Interviewer: The target is an HS6-type ribosomal protein (S12/L30/L7a) from Hathewaya.

Target sequence: MCLIKLSIINPGGIVMFKKDSKKIIGVKQSIKALKNLESLSYVQVYVARDAAEKVIKPLLELAQNNTLDVIYIPTMQELGEICNIDVGAAAALILENNIIDL

Starting binder: DDDDDAGLSDAGLLRRMISLARRYLRRWKSGKATDDDRERLMRSFRRLIKKASPESKPLLMGFYDLAKGDDSPEEFAEVLADWEEDANQ

The two are predicted to dock like this:
Amino acid sequence: MCLIKLSIINPGGIVMFKKDSKKIIGVKQSIKALKNLESLSYVQVYVARDAAEKVIKPLLELAQNNTLDVIYIPTMQELGEICNIDVGAAAALILENNIIDL
Amino acid sequence: DDDDDAGLSDAGLLRRMISLARRYLRRWKSGKATDDDRERLMRSFRRLIKKASPESKPLLMGFYDLAKGDDSPEEFAEVLADWEEDANQ
Repeated sequence: MCLIKLSIINPGGIVMFKKDSKKIIGVKQSIKALKNLESLSYVQVYVARDAAEKVIKPLLELAQNNTLDVIYIPTMQELGEICNIDVGAAAALILENNIIDL
Repeated sequence: DDDDDAGLSDAGLLRRMISLARRYLRRWKSGKATDDDRERLMRSFRRLIKKASPESKPLLMGFYDLAKGDDSPEEFAEVLADWEEDANQ
């Protein structure tokens, strides 16, 4: 199990996603996954702070309705880098409960 | 095609993305869109986003993020309509 470095979440330490962790990238993909998963207990929702409100609002409402915590990343570029894609991402789900070090 | 993007303002970059998306959507609805067409559209979006100012990148990236995830012409058309509204402001 390899972790992806997330130094931007905790500047004083390193919090890492697993490199092979199950990730769902994108707002629409995340919404579809939240609606179809039988258990949300190991789901973490990530949203970029600089994403336009209209892009993220449906996902934020769904997360709130399901009492899910939302982890904010400063920029879409940084969230994209966390997800190992070459352009930014507005949101993502991580399906493991190993990376919270707030 | 790449040279056509030279000198575009942030508003021009968004309008260019919308124009390319609308052309693709018409092909998709008529059954003529190929995987290559979709790949070229996504590559064009990424190129246009790279040219945008930092203040405009999030809007264009948001369009890219939603458009990338659309599984149907109807969903794609909804996203496109929302961004057309922004482009007209």

Designer: None of these binders has been made or tested, so every structure and binding effect is a prediction.

Interviewer: In the first round, is binding lost with the binder mutation D86→E?

Designer: No, it's predicted to be preserved. Binder D86, in helix 4, forms a salt bridge with target K54, and glutamate keeps it. A flexible lysine can probably meet either acid. With nothing gained, the starting design remains the baseline.

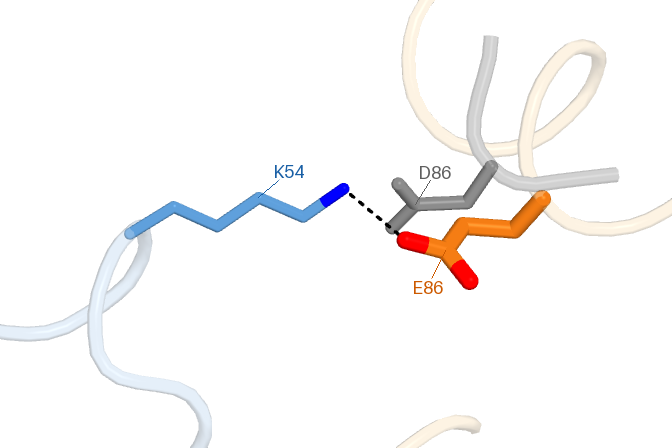
Binder D86→E beside target K54, with the old side chain gray, the new one orange and target residues blue. These views use one predicted model apiece and draw its polar contacts as dashes; a bond that most other predictions lack is treated as absent in the text.

Interviewer: Say we put D71→T into the binder. Gain, loss, or no real change?

Designer: A large predicted loss. D71, in the loop before helix 4, pairs with target K32. Threonine has no charge to offer that lysine, which may be why the variant finds no reliable binding position. D71 stays.

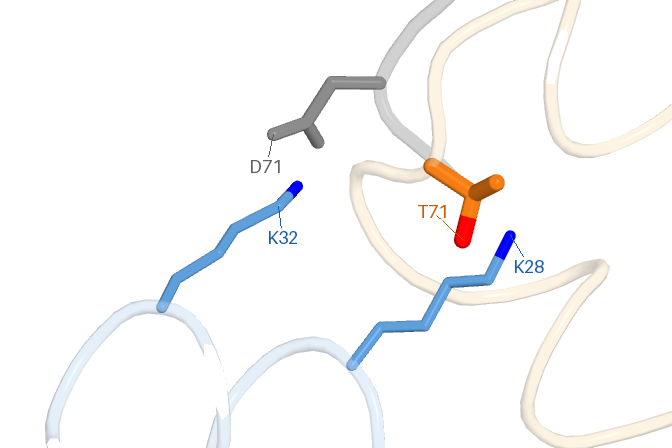
D71→T laid onto the earlier design's pose, with target K28 and K32.

Interviewer: Briefly: G69→M and binding?

Designer: It's predicted to impair binding severely. G69, at the end of helix 3, just grazes target K28, Q29 and K32. With methionine, the model cannot place the binder with confidence. I suspect there is little room for a side chain here.

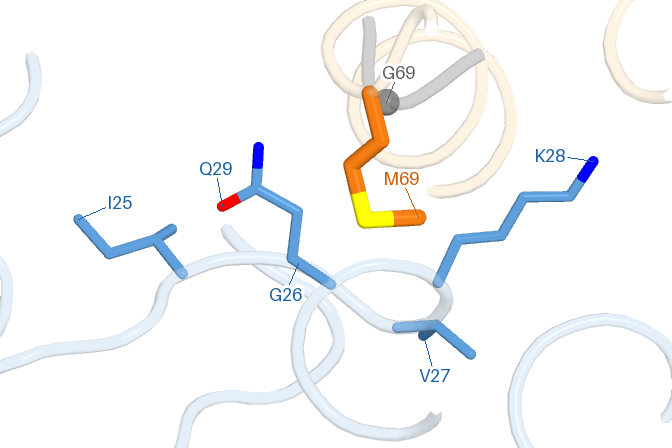
G69→M beside the target stretch from I25 to Q29.

Interviewer: Explain what G69→I does to binding.

Designer: It sharply weakens predicted binding, again leaving no trustworthy complex. Isoleucine branches close to the backbone, so it could crowd the target helix that glycine approaches. We keep glycine.

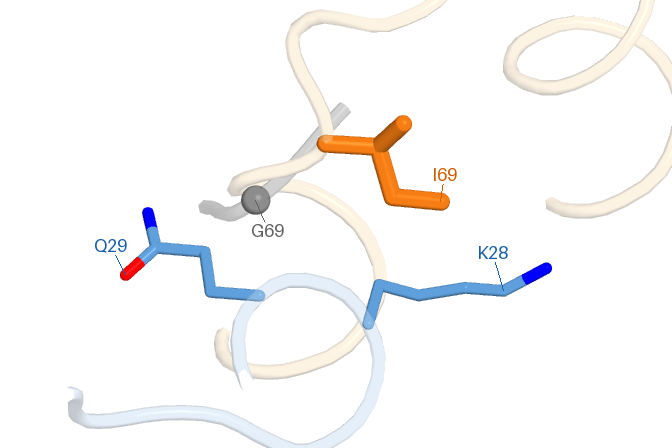
G69→I with target K28 and Q29.

Interviewer: Would you classify D70→E as affinity-enhancing, affinity-reducing or neutral?

Designer: Affinity-reducing, in the model. Binder loop residue D70 rests against target K28 and forms a salt bridge with it. Glutamate retains the charge, yet the binding arrangement becomes uncertain. Perhaps the longer side chain fits poorly in this loop. The baseline stands.

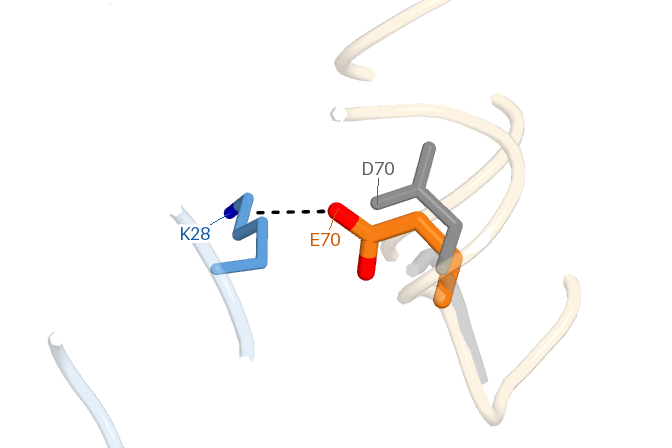
D70→E next to target K28.

Interviewer: Is binding lost with R46→K?

Designer: No, predicted binding improves. R46, in binder helix 2, makes a salt bridge with the target's D86 and lies against its V87. Lysine does the same, offering a charged tip and a hydrocarbon stem, so the contacts don't explain the gain. K46 enters the baseline.

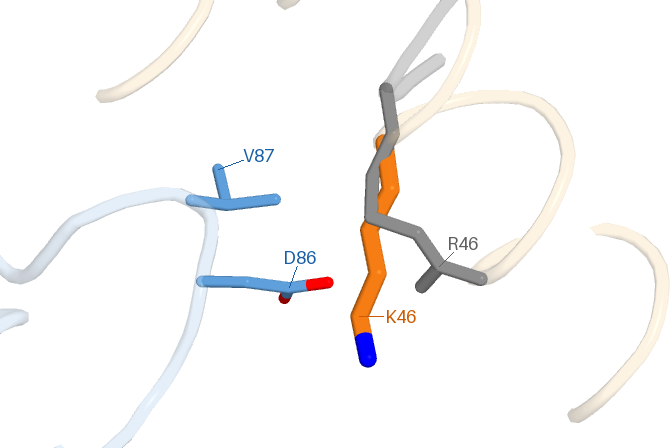
R46→K with target D86 and V87.

Interviewer: Suppose we introduce D65→W. Gain, loss, or no real change?

Designer: A heavy loss is predicted. D65, in helix 3, nestles against target G26 and A90 and hydrogen-bonds to the backbone of V27 and A90. A carboxylate is well suited to accepting bonds from backbone amides. Tryptophan cannot do that and is probably too large, and no dependable complex emerges.

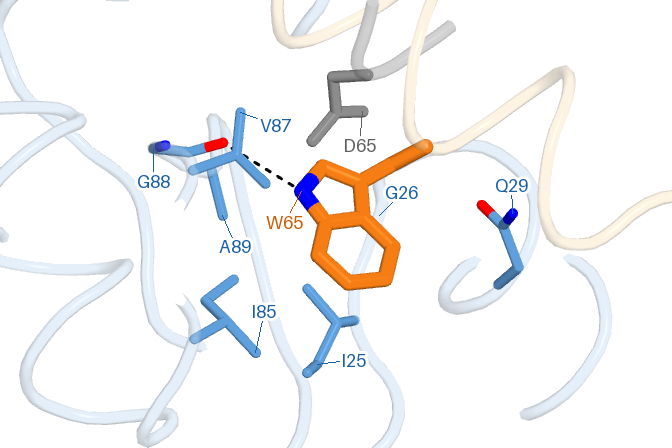
D65→W among target residues including G26, V87, G88 and A89.

Interviewer: Briefly: K50→N together with K68→S, and binding?

Designer: The pair greatly impairs computed binding. In the baseline, K50 of helix 2 forms a salt bridge with target D86, while K68 of helix 3 brushes target I25 and Q29. Neither replacement holds a lasting contact, and binder D65 stops packing against target A90. Losing the salt bridge is a plausible cause, but the mutations come together, so I can't separate them. Both are dropped.

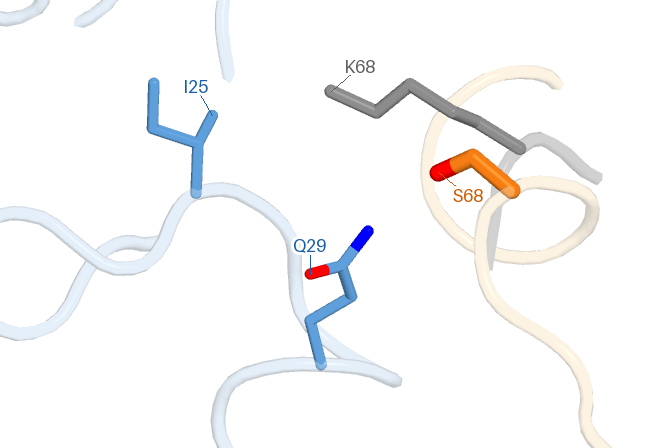
K68→S with target I25 and Q29.

Interviewer: What does Y64→I do to binding?

Designer: It weakens it greatly, according to the prediction. Y64, in helix 3, leans on target V87, and with isoleucine the binder has no convincing placement. Isoleucine is hydrophobic too, so the ring's reach or broad face may be what matters.

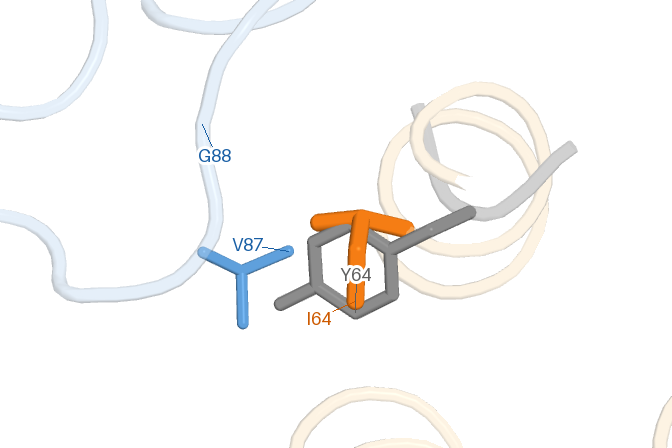
Y64→I laid onto the earlier design's pose, with target V87 and G88.

Interviewer: Classify K46→D: affinity-enhancing, affinity-reducing or neutral?

Designer: Strongly affinity-reducing, as modelled, with no reliable complex. K46 pairs with target D86 and touches target V87. Aspartate would set one negative charge against another and shorten the stem available for packing. That reading fits both arginine and lysine being accepted here.

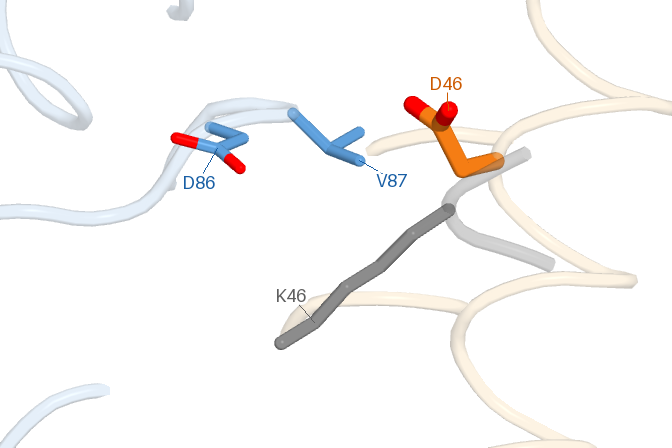
K46→D with target D86 and V87.

Interviewer: Is binding lost with M61→Y?

Designer: Yes, predicted binding declines steeply. M61, in helix 3, fits against target M76 and V87. Methionine can bend to suit a hydrophobic surface, whereas a rigid ring with a polar tip probably cannot fit this one. The tyrosine variant's position on the target is unresolved.

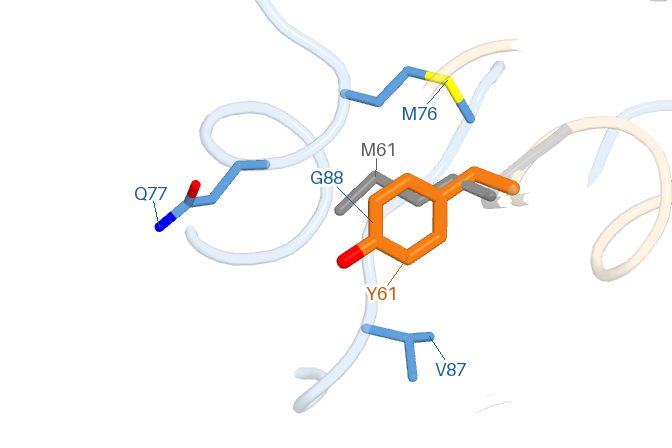
M61→Y among target M76, Q77, V87 and G88.

Interviewer: Say we make I49→K. Gain, loss, or no real change?

Designer: A large computed loss. I49, in helix 2, is another binder residue pressing on target V87, and lysine leaves no credible binding arrangement. It likely forces a charge into a hydrophobic cluster, where shedding water is costly.

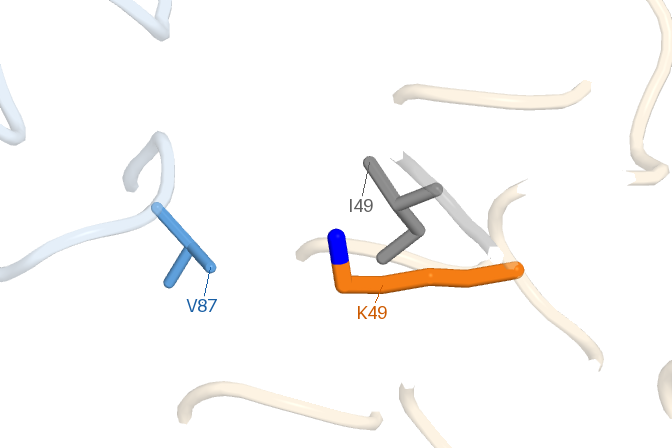
I49→K beside target V87.

Interviewer: Briefly: K68→L and binding?

Designer: It impairs predicted binding. Binder K68 skims target I25 and Q29, and leucine retains only the faint touch on I25. A nonpolar side chain may be a poor neighbor for glutamine, though such light contacts explain little. The baseline is still the R46→K design.

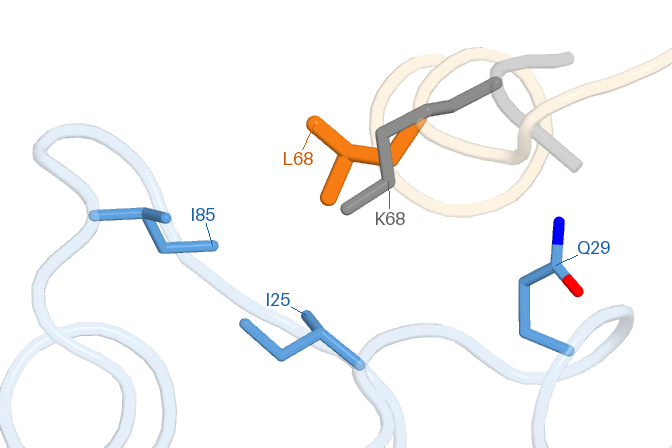
K68→L with target I25, Q29 and I85.

Interviewer: Explain the effect of G69→K.

Designer: It's expected to impair binding badly. In this baseline, the backbone of G69 hydrogen-bonds to target K32. Lysine gives no dependable complex, just like methionine and isoleucine. Crowding would account for all three, and here repulsion from the target's lysines could add to it.

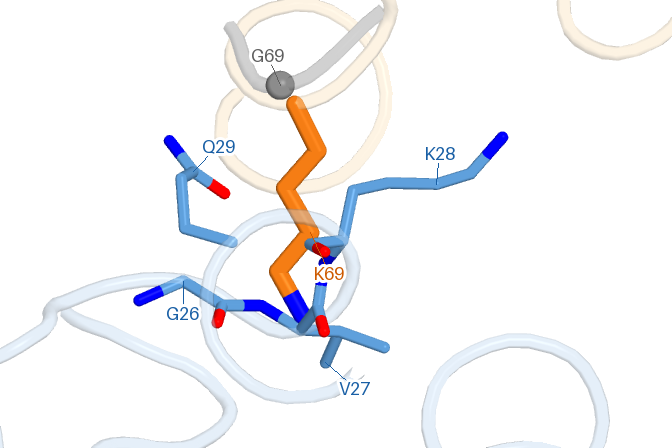
G69→K laid onto the earlier design's pose, with target G26, V27, K28 and Q29.

Interviewer: How would you classify K68→S combined with W83→F?

Designer: Affinity-enhancing, by prediction. Where K68 only brushed the target, S68 hydrogen-bonds to target Q29 through both its side chain and a backbone contact. In helix 4, W83 lay against target K54 and V55, and the smaller F83 keeps only K54. Binder D82 also gains a backbone hydrogen bond with K54.

The binder may be settling closer, but neither mutation can claim the credit alone. K68→S was also in the weaker pair with K50→N, so its company evidently matters. S68 and F83 both join the baseline.

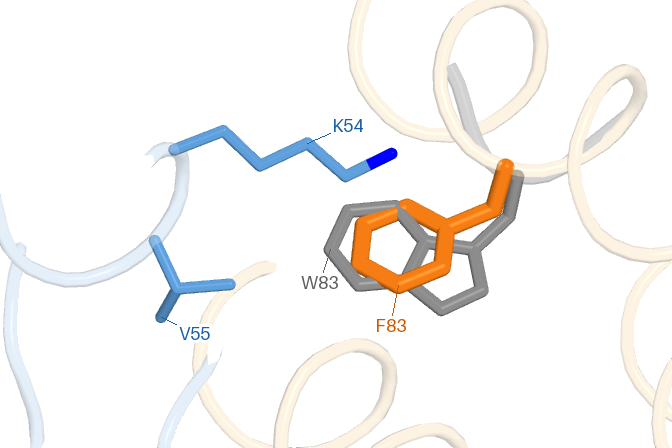
W83→F with target K54 and V55.

Interviewer: Is binding lost with P58→F plus S68→T?

Designer: Yes, it falls sharply in the prediction, and the binder's placement becomes doubtful. P58, early in helix 3, sits against target D50, while S68 bonds to target Q29. Phenylalanine adds considerable bulk, and threonine's extra methyl could misdirect the hydroxyl. Either might be responsible, and neither is kept.

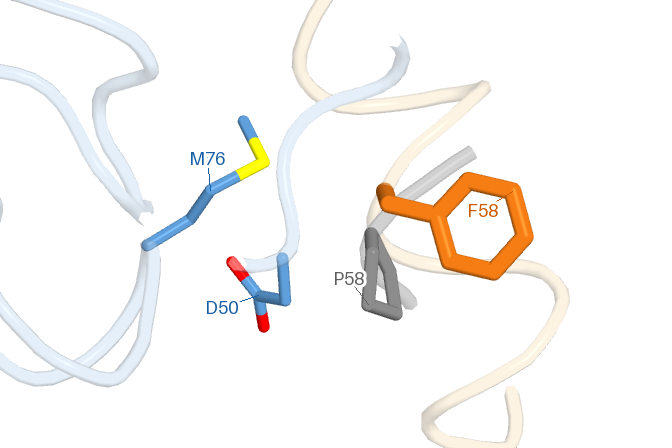
P58→F laid onto the earlier design's pose, with target D50 and M76.

Interviewer: Suppose the binder carries K57→E and D86→W. Gain, loss, or no real change?

Designer: A major predicted loss, without a trustworthy complex. K57, in helix 3, has no persistent target contact, while binder D86 pairs with target K54. Tryptophan cannot keep that salt bridge, as glutamate could. That is a likely cost, although the charge reversal at 57 may contribute too.

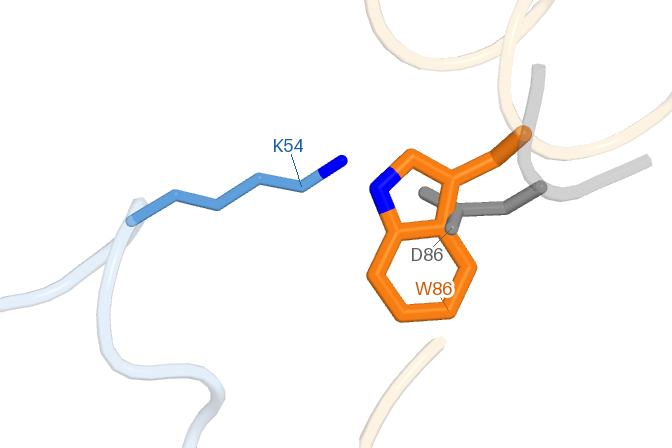
Binder D86→W laid onto the earlier design's pose, with target K54.

Interviewer: Briefly: D65→S and binding?

Designer: It impairs modelled binding severely. Binder D65 is tucked against target G26, V27 and A90, bonding to the backbone of the latter two. Serine is small and polar, yet it also leaves the complex uncertain. Taken with tryptophan, that suggests avoiding bulk isn't enough: the site seems to need the carboxylate's charge and reach.

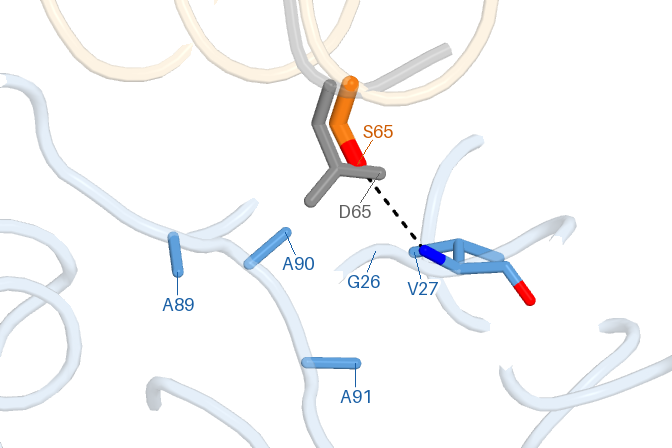
D65→S with target G26, V27, A89, A90 and A91.

Interviewer: What does D70→A do to binding?

Designer: It greatly enhances predicted binding. In this baseline, binder D70 no longer has its early salt bridge with target K28, and instead makes a backbone hydrogen bond with target K32. Alanine merely grazes K28, but the neighbors rearrange. Binder G69 takes up a backbone bond with K32, and E75, in helix 4, now packs against K28 and forms a salt bridge with it.

My inference is that a small, neutral residue clears the way for E75, which a longer glutamate at 70 would not do. A70 goes into the baseline.

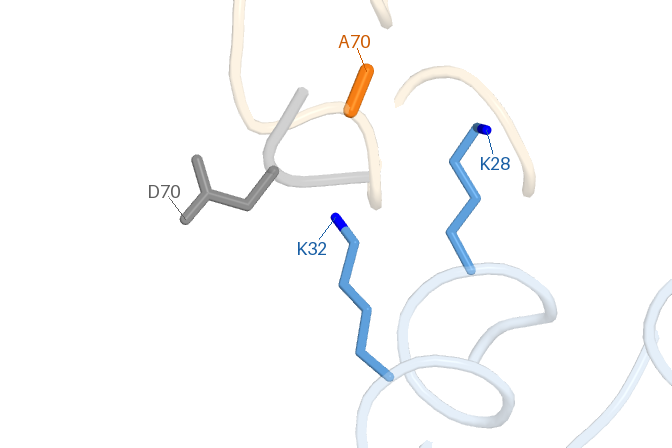
D70→A with target K28 and K32.

Interviewer: Which design comes out best overall?

Designer: The one carrying R46→K, K68→S, W83→F and D70→A. It is predicted to bind far better than the start, with a confidently modelled interface.

Final binder: DDDDDAGLSDAGLLRRMISLARRYLRRWKSGKATDDDRERLMRSFKRLIKKASPESKPLLMGFYDLASGADSPEEFAEVLADFEEDANQ

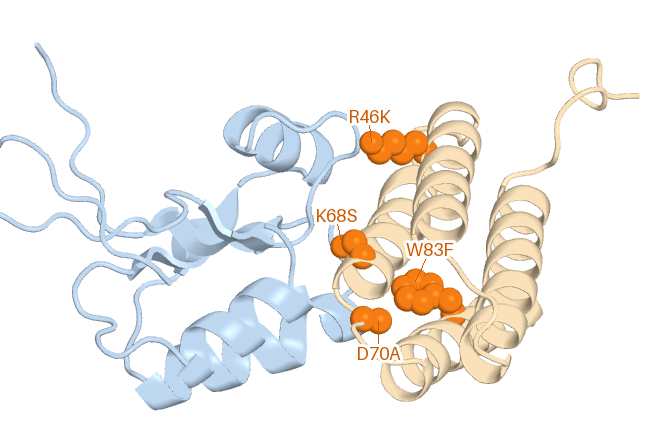
The final complex, with the target pale blue, the binder pale orange and side chains that differ from the start as orange spheres.

Interviewer: So what does this target want from a binder?

Designer: The predictions favor a closely fitted helix 3, with aspartate at binder position 65 gripping the backbone of target V27 and A90. Around it, binder M61, Y64 and I49 supply hydrophobic surface near the target's M76 and V87 patch. Binder L66 covers target V27, K28 and V55, and P58 rests on target D50 and M76.

They also favor complementary charges at the edges: lysine at binder 46 for target D86, acids at 71 and 75 for target K32 and K28, and either acid at binder 86 for target K54. Binder K50 is probably worth keeping. Where helix 3 ends, small residues do best: glycine at 69, alanine at 70, and serine at 68 facing target Q29, the serine favored in combination with F83 against target K54.

They argue against bulk at 69, replacing D65, reshaping M61 or Y64, a charge at 49, an acid at 46, and removing the charge at 71. Still, an acid near a target lysine is not automatically useful: at 70, the predictions prefer alanine.